# Mutating a nanobody against a Flavobacterium response regulator

The target is a response regulator from Flavobacterium, or possibly one domain of it: MKQLDTILLIDDDFATNYLHKKIISKSGIDTPIEVANDGEEGINKLLSLNKSINNENATILVFLDLNMPVMDGWGFLKQFAIIRSTVLCNVDLYVLSSSINPDDKARATSNSLVIDYYPKPLSIATLKNIRSNYL

The starting nanobody, numbered sequentially along its chain, is: QVKLEESGGGLVQAGGSLRLSCAASGRTSSINSVGWFRQTPGKERELVAAIRILDGRTHYADSVKGRFTISRDNAKSTVYLQMNSLKPEDTAVYYCAAQVRGESDLYWGPGTQVTVSS

Backbone model:
């Protein structure tokens, strides 16, 4: 199983980020958490984490919100696709949304960089299931 | 570095009002959002209200909606919490916290006591 090194939350919403940090902790996950507040900051943080971790066996677990200012989640996915070949670490990416929009779900899940699509907020059950994929 | 300081706490009768202030100093232009939290003995800190500095988008806990209003004065680098129709269950230490661009951890103030008597 892959090593989980860092969780990266890409979401502009202060309340959601605080809630997710609490839920991750309550799920028994002690992995370090990094936060980015838009897609551009998300790309920069991902590249910085990749460089500092510098380990092809390490995984960055990304939770990506779609609706953000400056650069949205779709913009993040486009830029990540461009730079993916330069990233040594494993990147496991889930899209989160408060929207019940079937078109967004279909679009997200058709993207090869996206593992799955979940509604916000993440549940303890969902996080425990995701965590079980790692050492 | 960002430093936060709360003021405006105190003792108030039920049904009364208080206005809390959260003054920020240091690299205040890097603050993306400010939140107000409260904590009672034996309980975890609870998010009460939050404001995004750039556009003023707000969030409120259900327990305070319609009674509390968060606002900002960017010129003074200060965020306010107007607390109306106070109840004894609003008694807590109130903390402000800031989310700074590029940083994953929050900056916290030292807290201010609010006590609502019946």
């Amino acid at each position: 199983m892959k090593q989980l090194d860092t969780i990266l939350l890409i979401d502009d919403d202060f309340a959601t980020n605080y809630l997710h940090k609490k839920i991750i902790s309550k799920s028994g996950i002690d992995t370090p958490i990094e936060v980015a507040n838009d897609g551009e900051e998300g790309i920069n943080k991902l590249l910085s984490l990749n460089k500092s971790i510098n380990n092809e066996n390490a995984t960055i677990l990304v939770f990506l919100d779609l609706n953000m200012p400056v650069m949205d989640g779709w913009g993040f996915l486009k830029q990540f696709a461009i730079i993916r070949s330069t990233v040594l670490c494993n990147v496991d990416l889930y899209v989160l949304s408060s929207s019940i929009n079937p078109d967004d779900k279909a679009r997200a899940t058709s993207n090869s960089l996206v593992i799955d699509y979940y509604p916000k907020p993440l549940s303890i059950a969902t996080l425990k299931n995701i965590r079980s994929n790692y050492l | 570095q960002v430093k936060l300081e709360e003021s405006g706490g105190g003792l108030v009768q039920a049904g009364g009002s208080l206005r809390l202030s959260c003054a920020a100093s240091g690299r205040t232009s890097s603050i993306n959002s400010v939140g107000w939290f409260r904590q009672t003995p034996g309980k975890e800190r609870e998010l009460v209200a939050a404001i995004r500095i750039l556009d003023g988008r707000t969030h409120y806990a259900d327990s305070v909606k319609g009674r509390f209003t968060i606002s900002r004065d960017n010129a003074k680098s200060t965020v306010y919490l107007q607390m109306n129709s106070l109840k004894p269950e609003d008694t807590a230490v109130y903390y402000c916290a800031a989310q700074v661009r590029g940083e994953s951890d929050l900056y916290w103030g030292p807290g201010t006591q609010v006590t609502v008597s019946s």

All structures and outcomes described here are computed predictions, not measurements.

## G35Y

The binder's G35, in CDR1, only grazes target F14. Swapping in G35Y is predicted to leave a much weaker binder. No reliable pose emerges, perhaps because tyrosine is too large for the space beside F14.

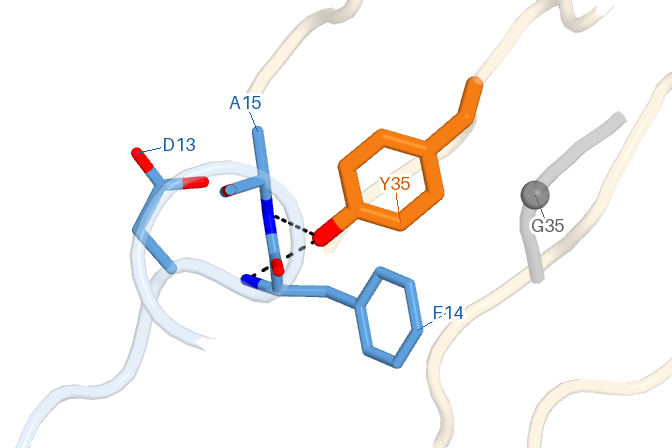
G35Y near target D13, F14 and A15, with the old residue gray, the new one orange and target residues blue. Dashes in these pictures mark polar contacts in a single prediction; a bond that most other predictions lack is treated as absent in the text.

## S33M+R57H

Binder S33 rests against target F14, while R57 in CDR2 forms salt bridges with target D12 and D13. In predicted binding, the variant is severely impaired. M33 still meets F14 and binder W108 reaches target Y18, but H57 makes no lasting contact. The lost salt bridges are a likely cause, though neither mutation is tested alone.

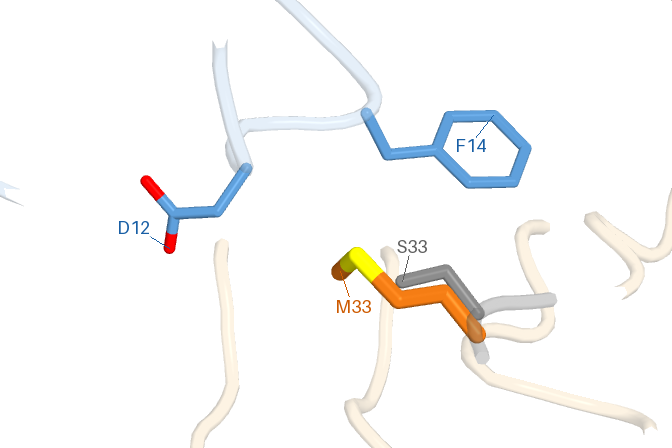
S33M beside target D12 and F14.

## S104M

In CDR3, S104 lies against target E34 and hydrogen-bonds to it, to the V35 backbone and, through its own backbone, to K21. Applied to this binder, S104M is predicted to benefit binding.

Methionine settles against target L9, N17, K21, I33 and V35, and binder D105 gains a salt bridge to K21, while nearby hydrogen bonds rearrange. Covering this largely nonpolar patch probably outweighs the lost polar contacts. This variant becomes the template, the design on which further mutations are made.

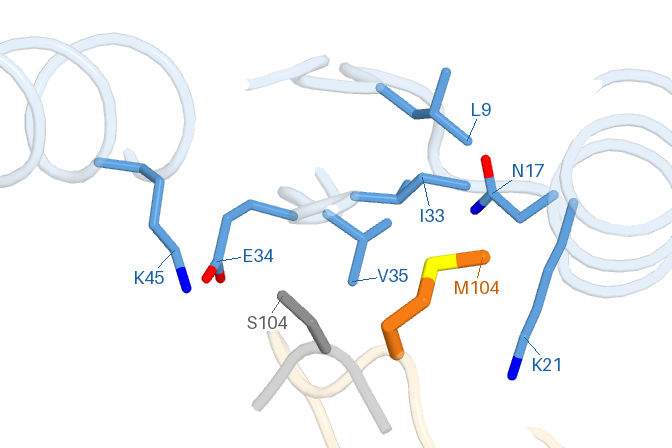
S104M among target L9, N17, K21, I33, E34, V35 and K45.

## G35P+M104I

Binder G35 scarcely reaches target F14, and M104 covers the patch around target I33 and V35. Swapping in G35P+M104I is expected to give a stronger binder.

P35 now presses on F14, as does binder L47, while I104 keeps target K21, I33 and V35. Some contacts go, including the salt bridge from binder E44 to target K22. Proline may fill a small gap and isoleucine may sit more rigidly than methionine, but their contributions cannot be separated. Both enter the template.

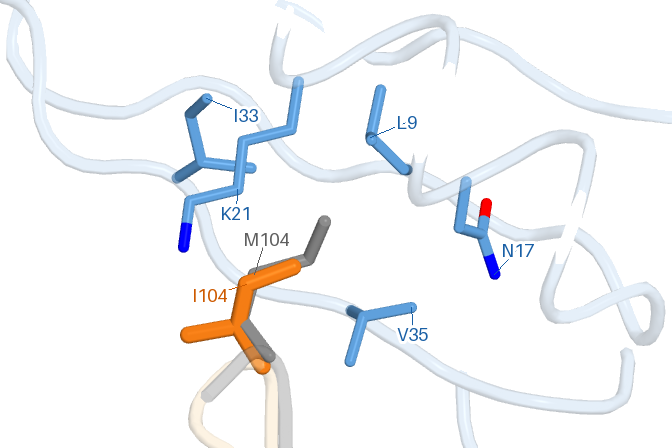
M104I with target L9, N17, K21, I33 and V35.

## P35Q

The template's P35 sits against target F14. Modelled binding of the P35Q variant is greatly impaired. As with tyrosine, no dependable pose is found, suggesting that only a compact residue fits here.

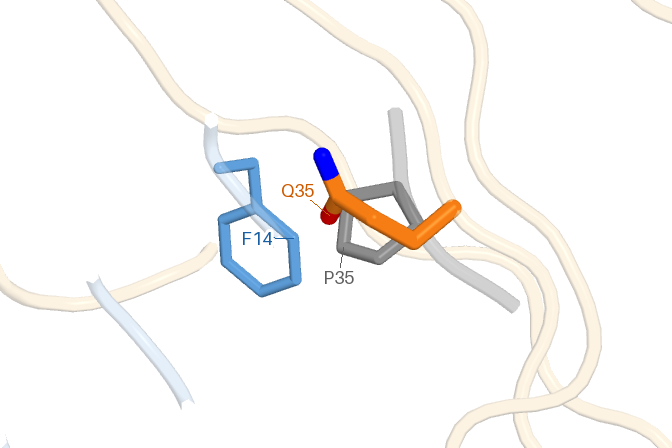
P35Q next to target F14.

## G102N+I104L

The backbone of binder G102 hydrogen-bonds to target N37 and K45, and I104 contacts target K21, I33 and V35. The pair is predicted to be highly detrimental. N102 touches target N37 and E41 but loses K45, L104 keeps only V35, and several salt bridges break. Either mutation could be displacing CDR3.

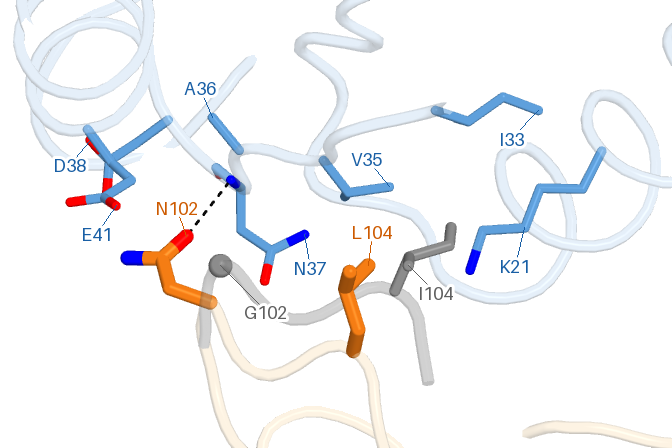
G102N+I104L with target K21, I33, V35, N37 and E41.

## G102D+I104V

Again, binder G102 holds target N37 and K45, and I104 covers the nonpolar patch. Swapping in G102D+I104V is predicted to weaken the binder greatly. D102 lies near the like-charged target E41, and V104 has no stable contact. Repulsion and a shorter reach probably both contribute.

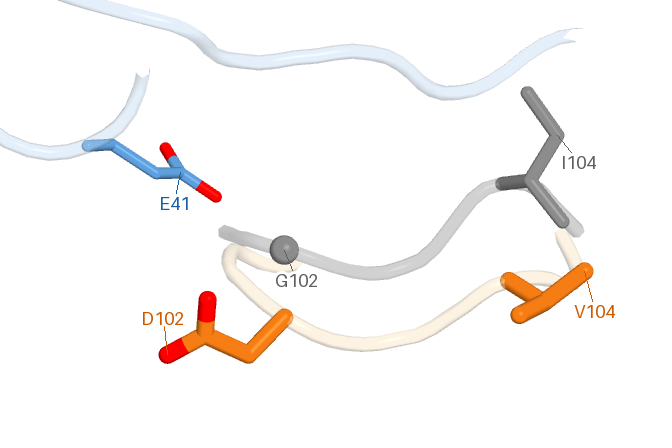
G102D+I104V near target E41, with the old binder laid onto the new pose.

## N32S

In CDR1, N32 leans on target N37. In computed binding, the N32S variant is strongly impaired. Serine makes no persistent contact, and binder R101 loses its salt bridge to target E41. Asparagine may therefore also help position CDR3.

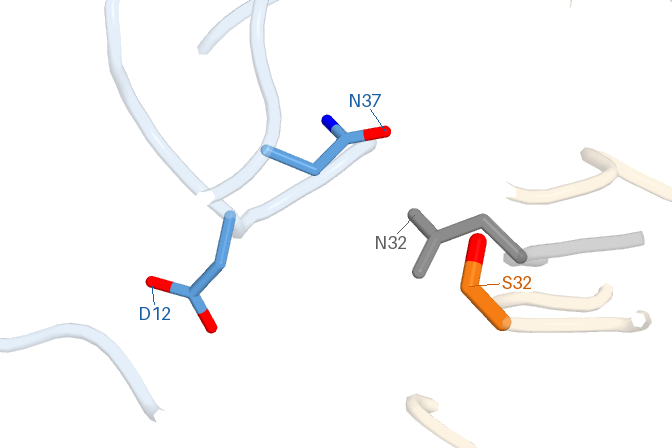
N32S near target D12 and N37.

## L54S

L54 in CDR2 has no regular partner on the target. L54S is predicted to be roughly neutral for binding. Serine finds no partner either, which probably explains the tolerance. The template keeps leucine.

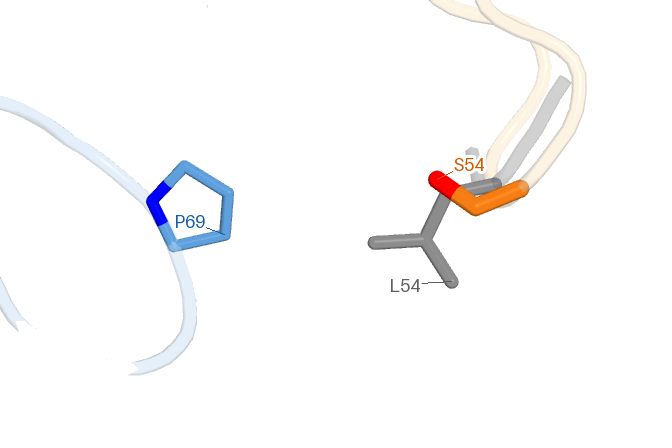
L54S with target P69.

## I104S

Binder I104 lies across target K21, I33 and V35. Restoring the original serine is expected to leave a weaker binder. S104 hydrogen-bonds to K21 but gives up the packing, and binder D105 loses its salt bridge. This single mutation supports the value of a hydrophobic side chain here.

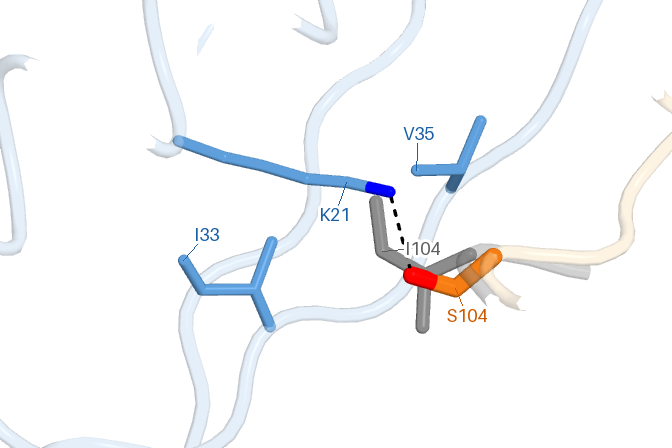
I104S beside target K21, I33 and V35.

## N32Q

Binder N32 contacts target N37, and glutamine extends the same amide by one carbon. Predicted binding of this variant is heavily impaired. Q32 only brushes N37, while binder I104 loses target V35 and binder D105 loses target K21. Taken with N32S, this suggests that side-chain length matters closely.

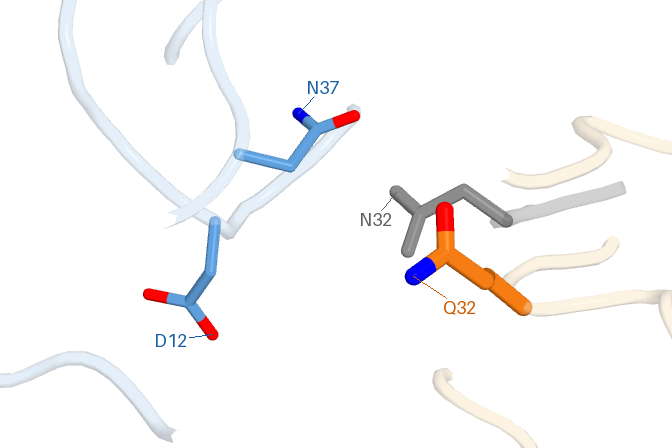
N32Q near target D12 and N37.

## Q99A

Q99 in CDR3 touches target F14 and hydrogen-bonds to target N37. Applied to the template, Q99A is predicted to be detrimental. Alanine still reaches F14, so the missing hydrogen bond is the likely cost.

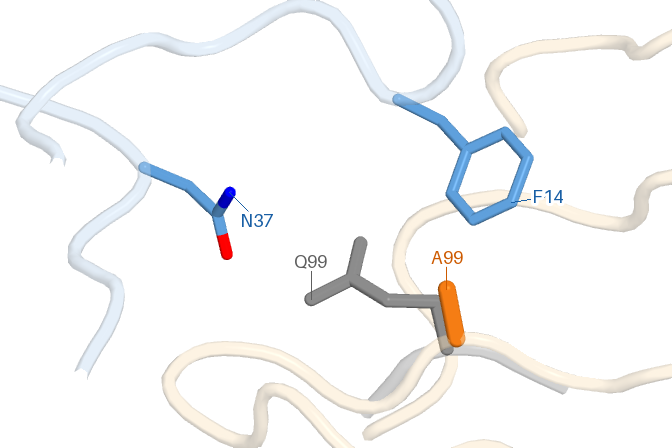
Q99A with target F14 and N37.

## R52M+Q99L

Binder R52 forms a salt bridge with target D12, while Q99 engages target F14 and N37. Swapping in both mutations is modelled to give a far weaker binder.

M52 rests on target D13 and L99 on F14, but both polar interactions vanish, and binder D55 now sits near the like-charged D12. Nonpolar contact seems a poor substitute, though the loss cannot be assigned to one mutation.

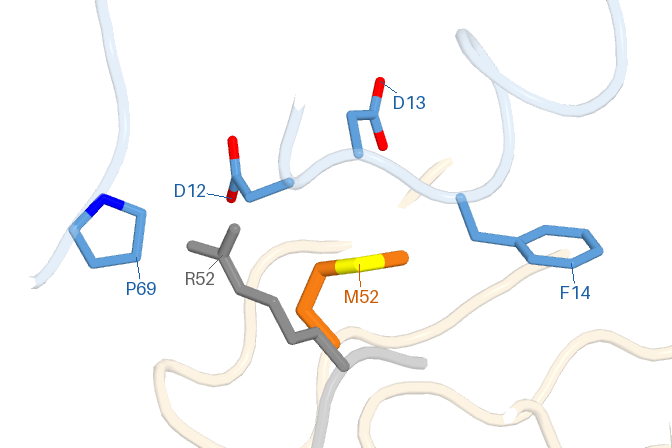
R52M among target D12, D13, F14 and P69.

## I104D

Binder I104 offers a hydrocarbon surface to target K21, I33 and V35. In predicted binding, the I104D variant is badly impaired. Aspartate pairs with target K45 but leaves the patch and approaches the acidic target E34. That repulsion may explain why it fares worse than serine.

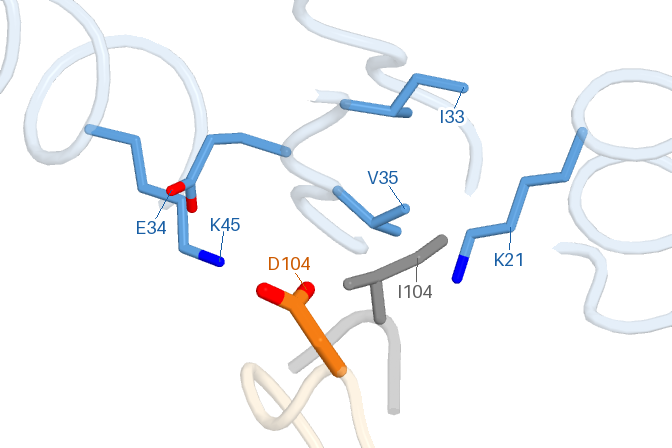
I104D with target K21, I33, E34, V35 and K45.

## Q99W+L106Y

Binder Q99 and L106 both touch target F14, and Q99 also bonds to target N37. These mutations are predicted to be very detrimental. The complex has no trustworthy pose to interpret, although two large rings could plausibly crowd F14.

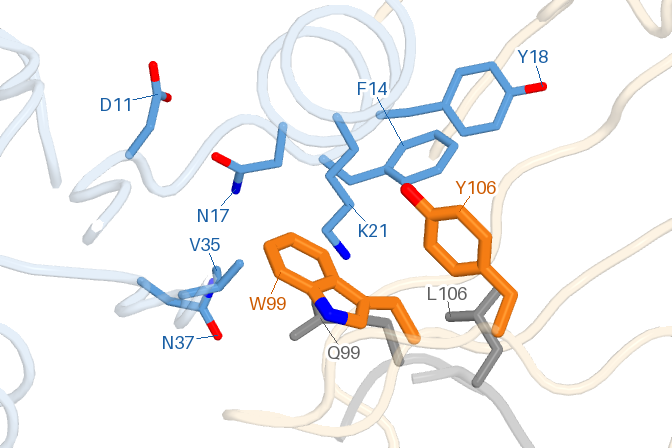
Q99W+L106Y amid target residues including F14, Y18 and N37.

## L106I

Binder L106 flanks target F14. Swapping in L106I is expected to leave an about equally good binder. Isoleucine keeps the contact, presumably because its size and hydrophobicity match those of leucine. The template retains L106.

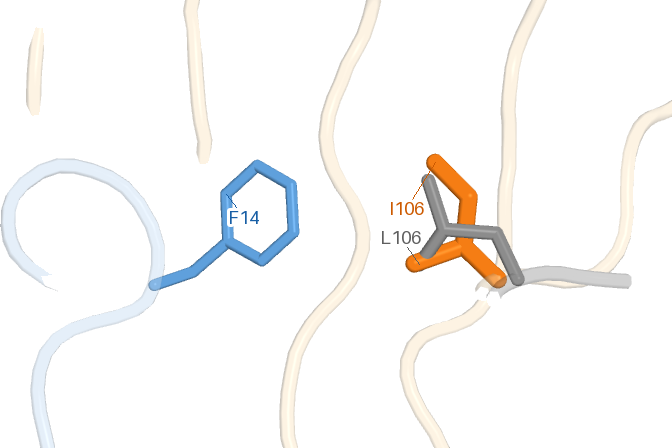
L106I against target F14.

## Q99N+I104Y

Binder Q99 meets target F14 and N37, and I104 occupies the nonpolar patch. Computed binding of this variant is sharply impaired. With no convincing pose, contacts cannot explain the result; the shorter amide, the bulky ring or both may be responsible.

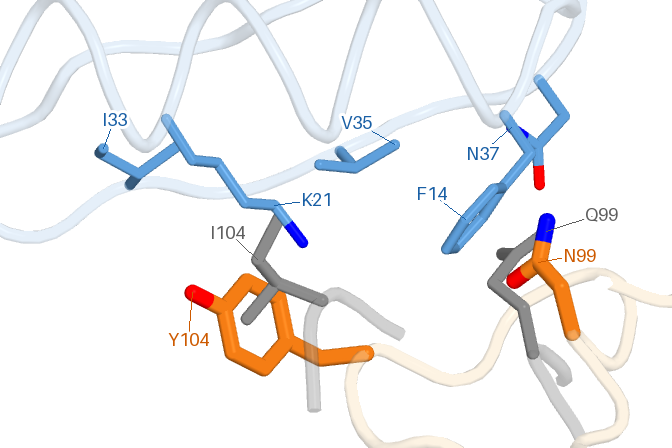
Q99N+I104Y with target F14, K21, I33, V35 and N37.

## G102R

Binder G102 uses its backbone to bond with target N37 and K45. G102R is predicted to be strongly detrimental. Arginine gains a salt bridge to target E40, but the backbone bonds disappear, along with some contacts to target F14 and D12. A side chain here may shift the whole binder.

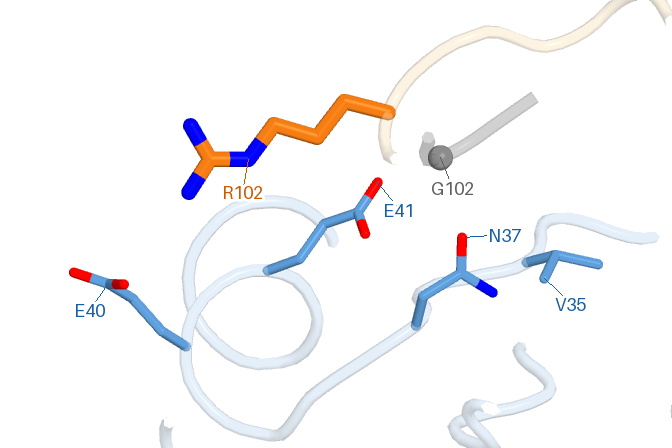
G102R near target V35, N37, E40 and E41.

## The design with G35P+S104I

The best design carries G35P+S104I relative to the start and is predicted to bind far better, with a confidently modelled interface.

Its sequence is: QVKLEESGGGLVQAGGSLRLSCAASGRTSSINSVPWFRQTPGKERELVAAIRILDGRTHYADSVKGRFTISRDNAKSTVYLQMNSLKPEDTAVYYCAAQVRGEIDLYWGPGTQVTVSS

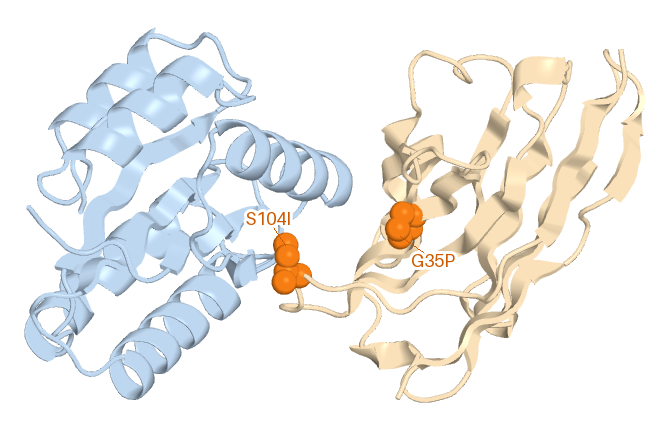
The final complex, with the target pale blue, the binder pale orange and side chains that differ from the start as orange spheres.

## What this target wants from a binder

The predictions favor close packing at two sites. Target F14 is surrounded by binder S33, P35, F37, L47, Q99 and L106, with F37 and L47 also covering target Y18. Position 35 should stay compact, and 106 accepts leucine or isoleucine. The patch at target K21, I33 and V35 favors isoleucine or methionine at binder position 104. Leucine, valine and tyrosine there appear only in unfavorable double mutants, so their own effects remain uncertain.

Around these sites, the predictions favor matched polar partners. Binder N32, Q99 and the G102 backbone meet target N37. Binder R52 and R57 pair with target D12, R101 with target D38 and E41, and D105 with target K21.

The changes to avoid, on this evidence, are large residues at 35, a shorter or longer side chain at 32, replacing the glycine at 102, serine or aspartate at 104, and removing the Q99 amide or the arginines that face the target's acidic loop.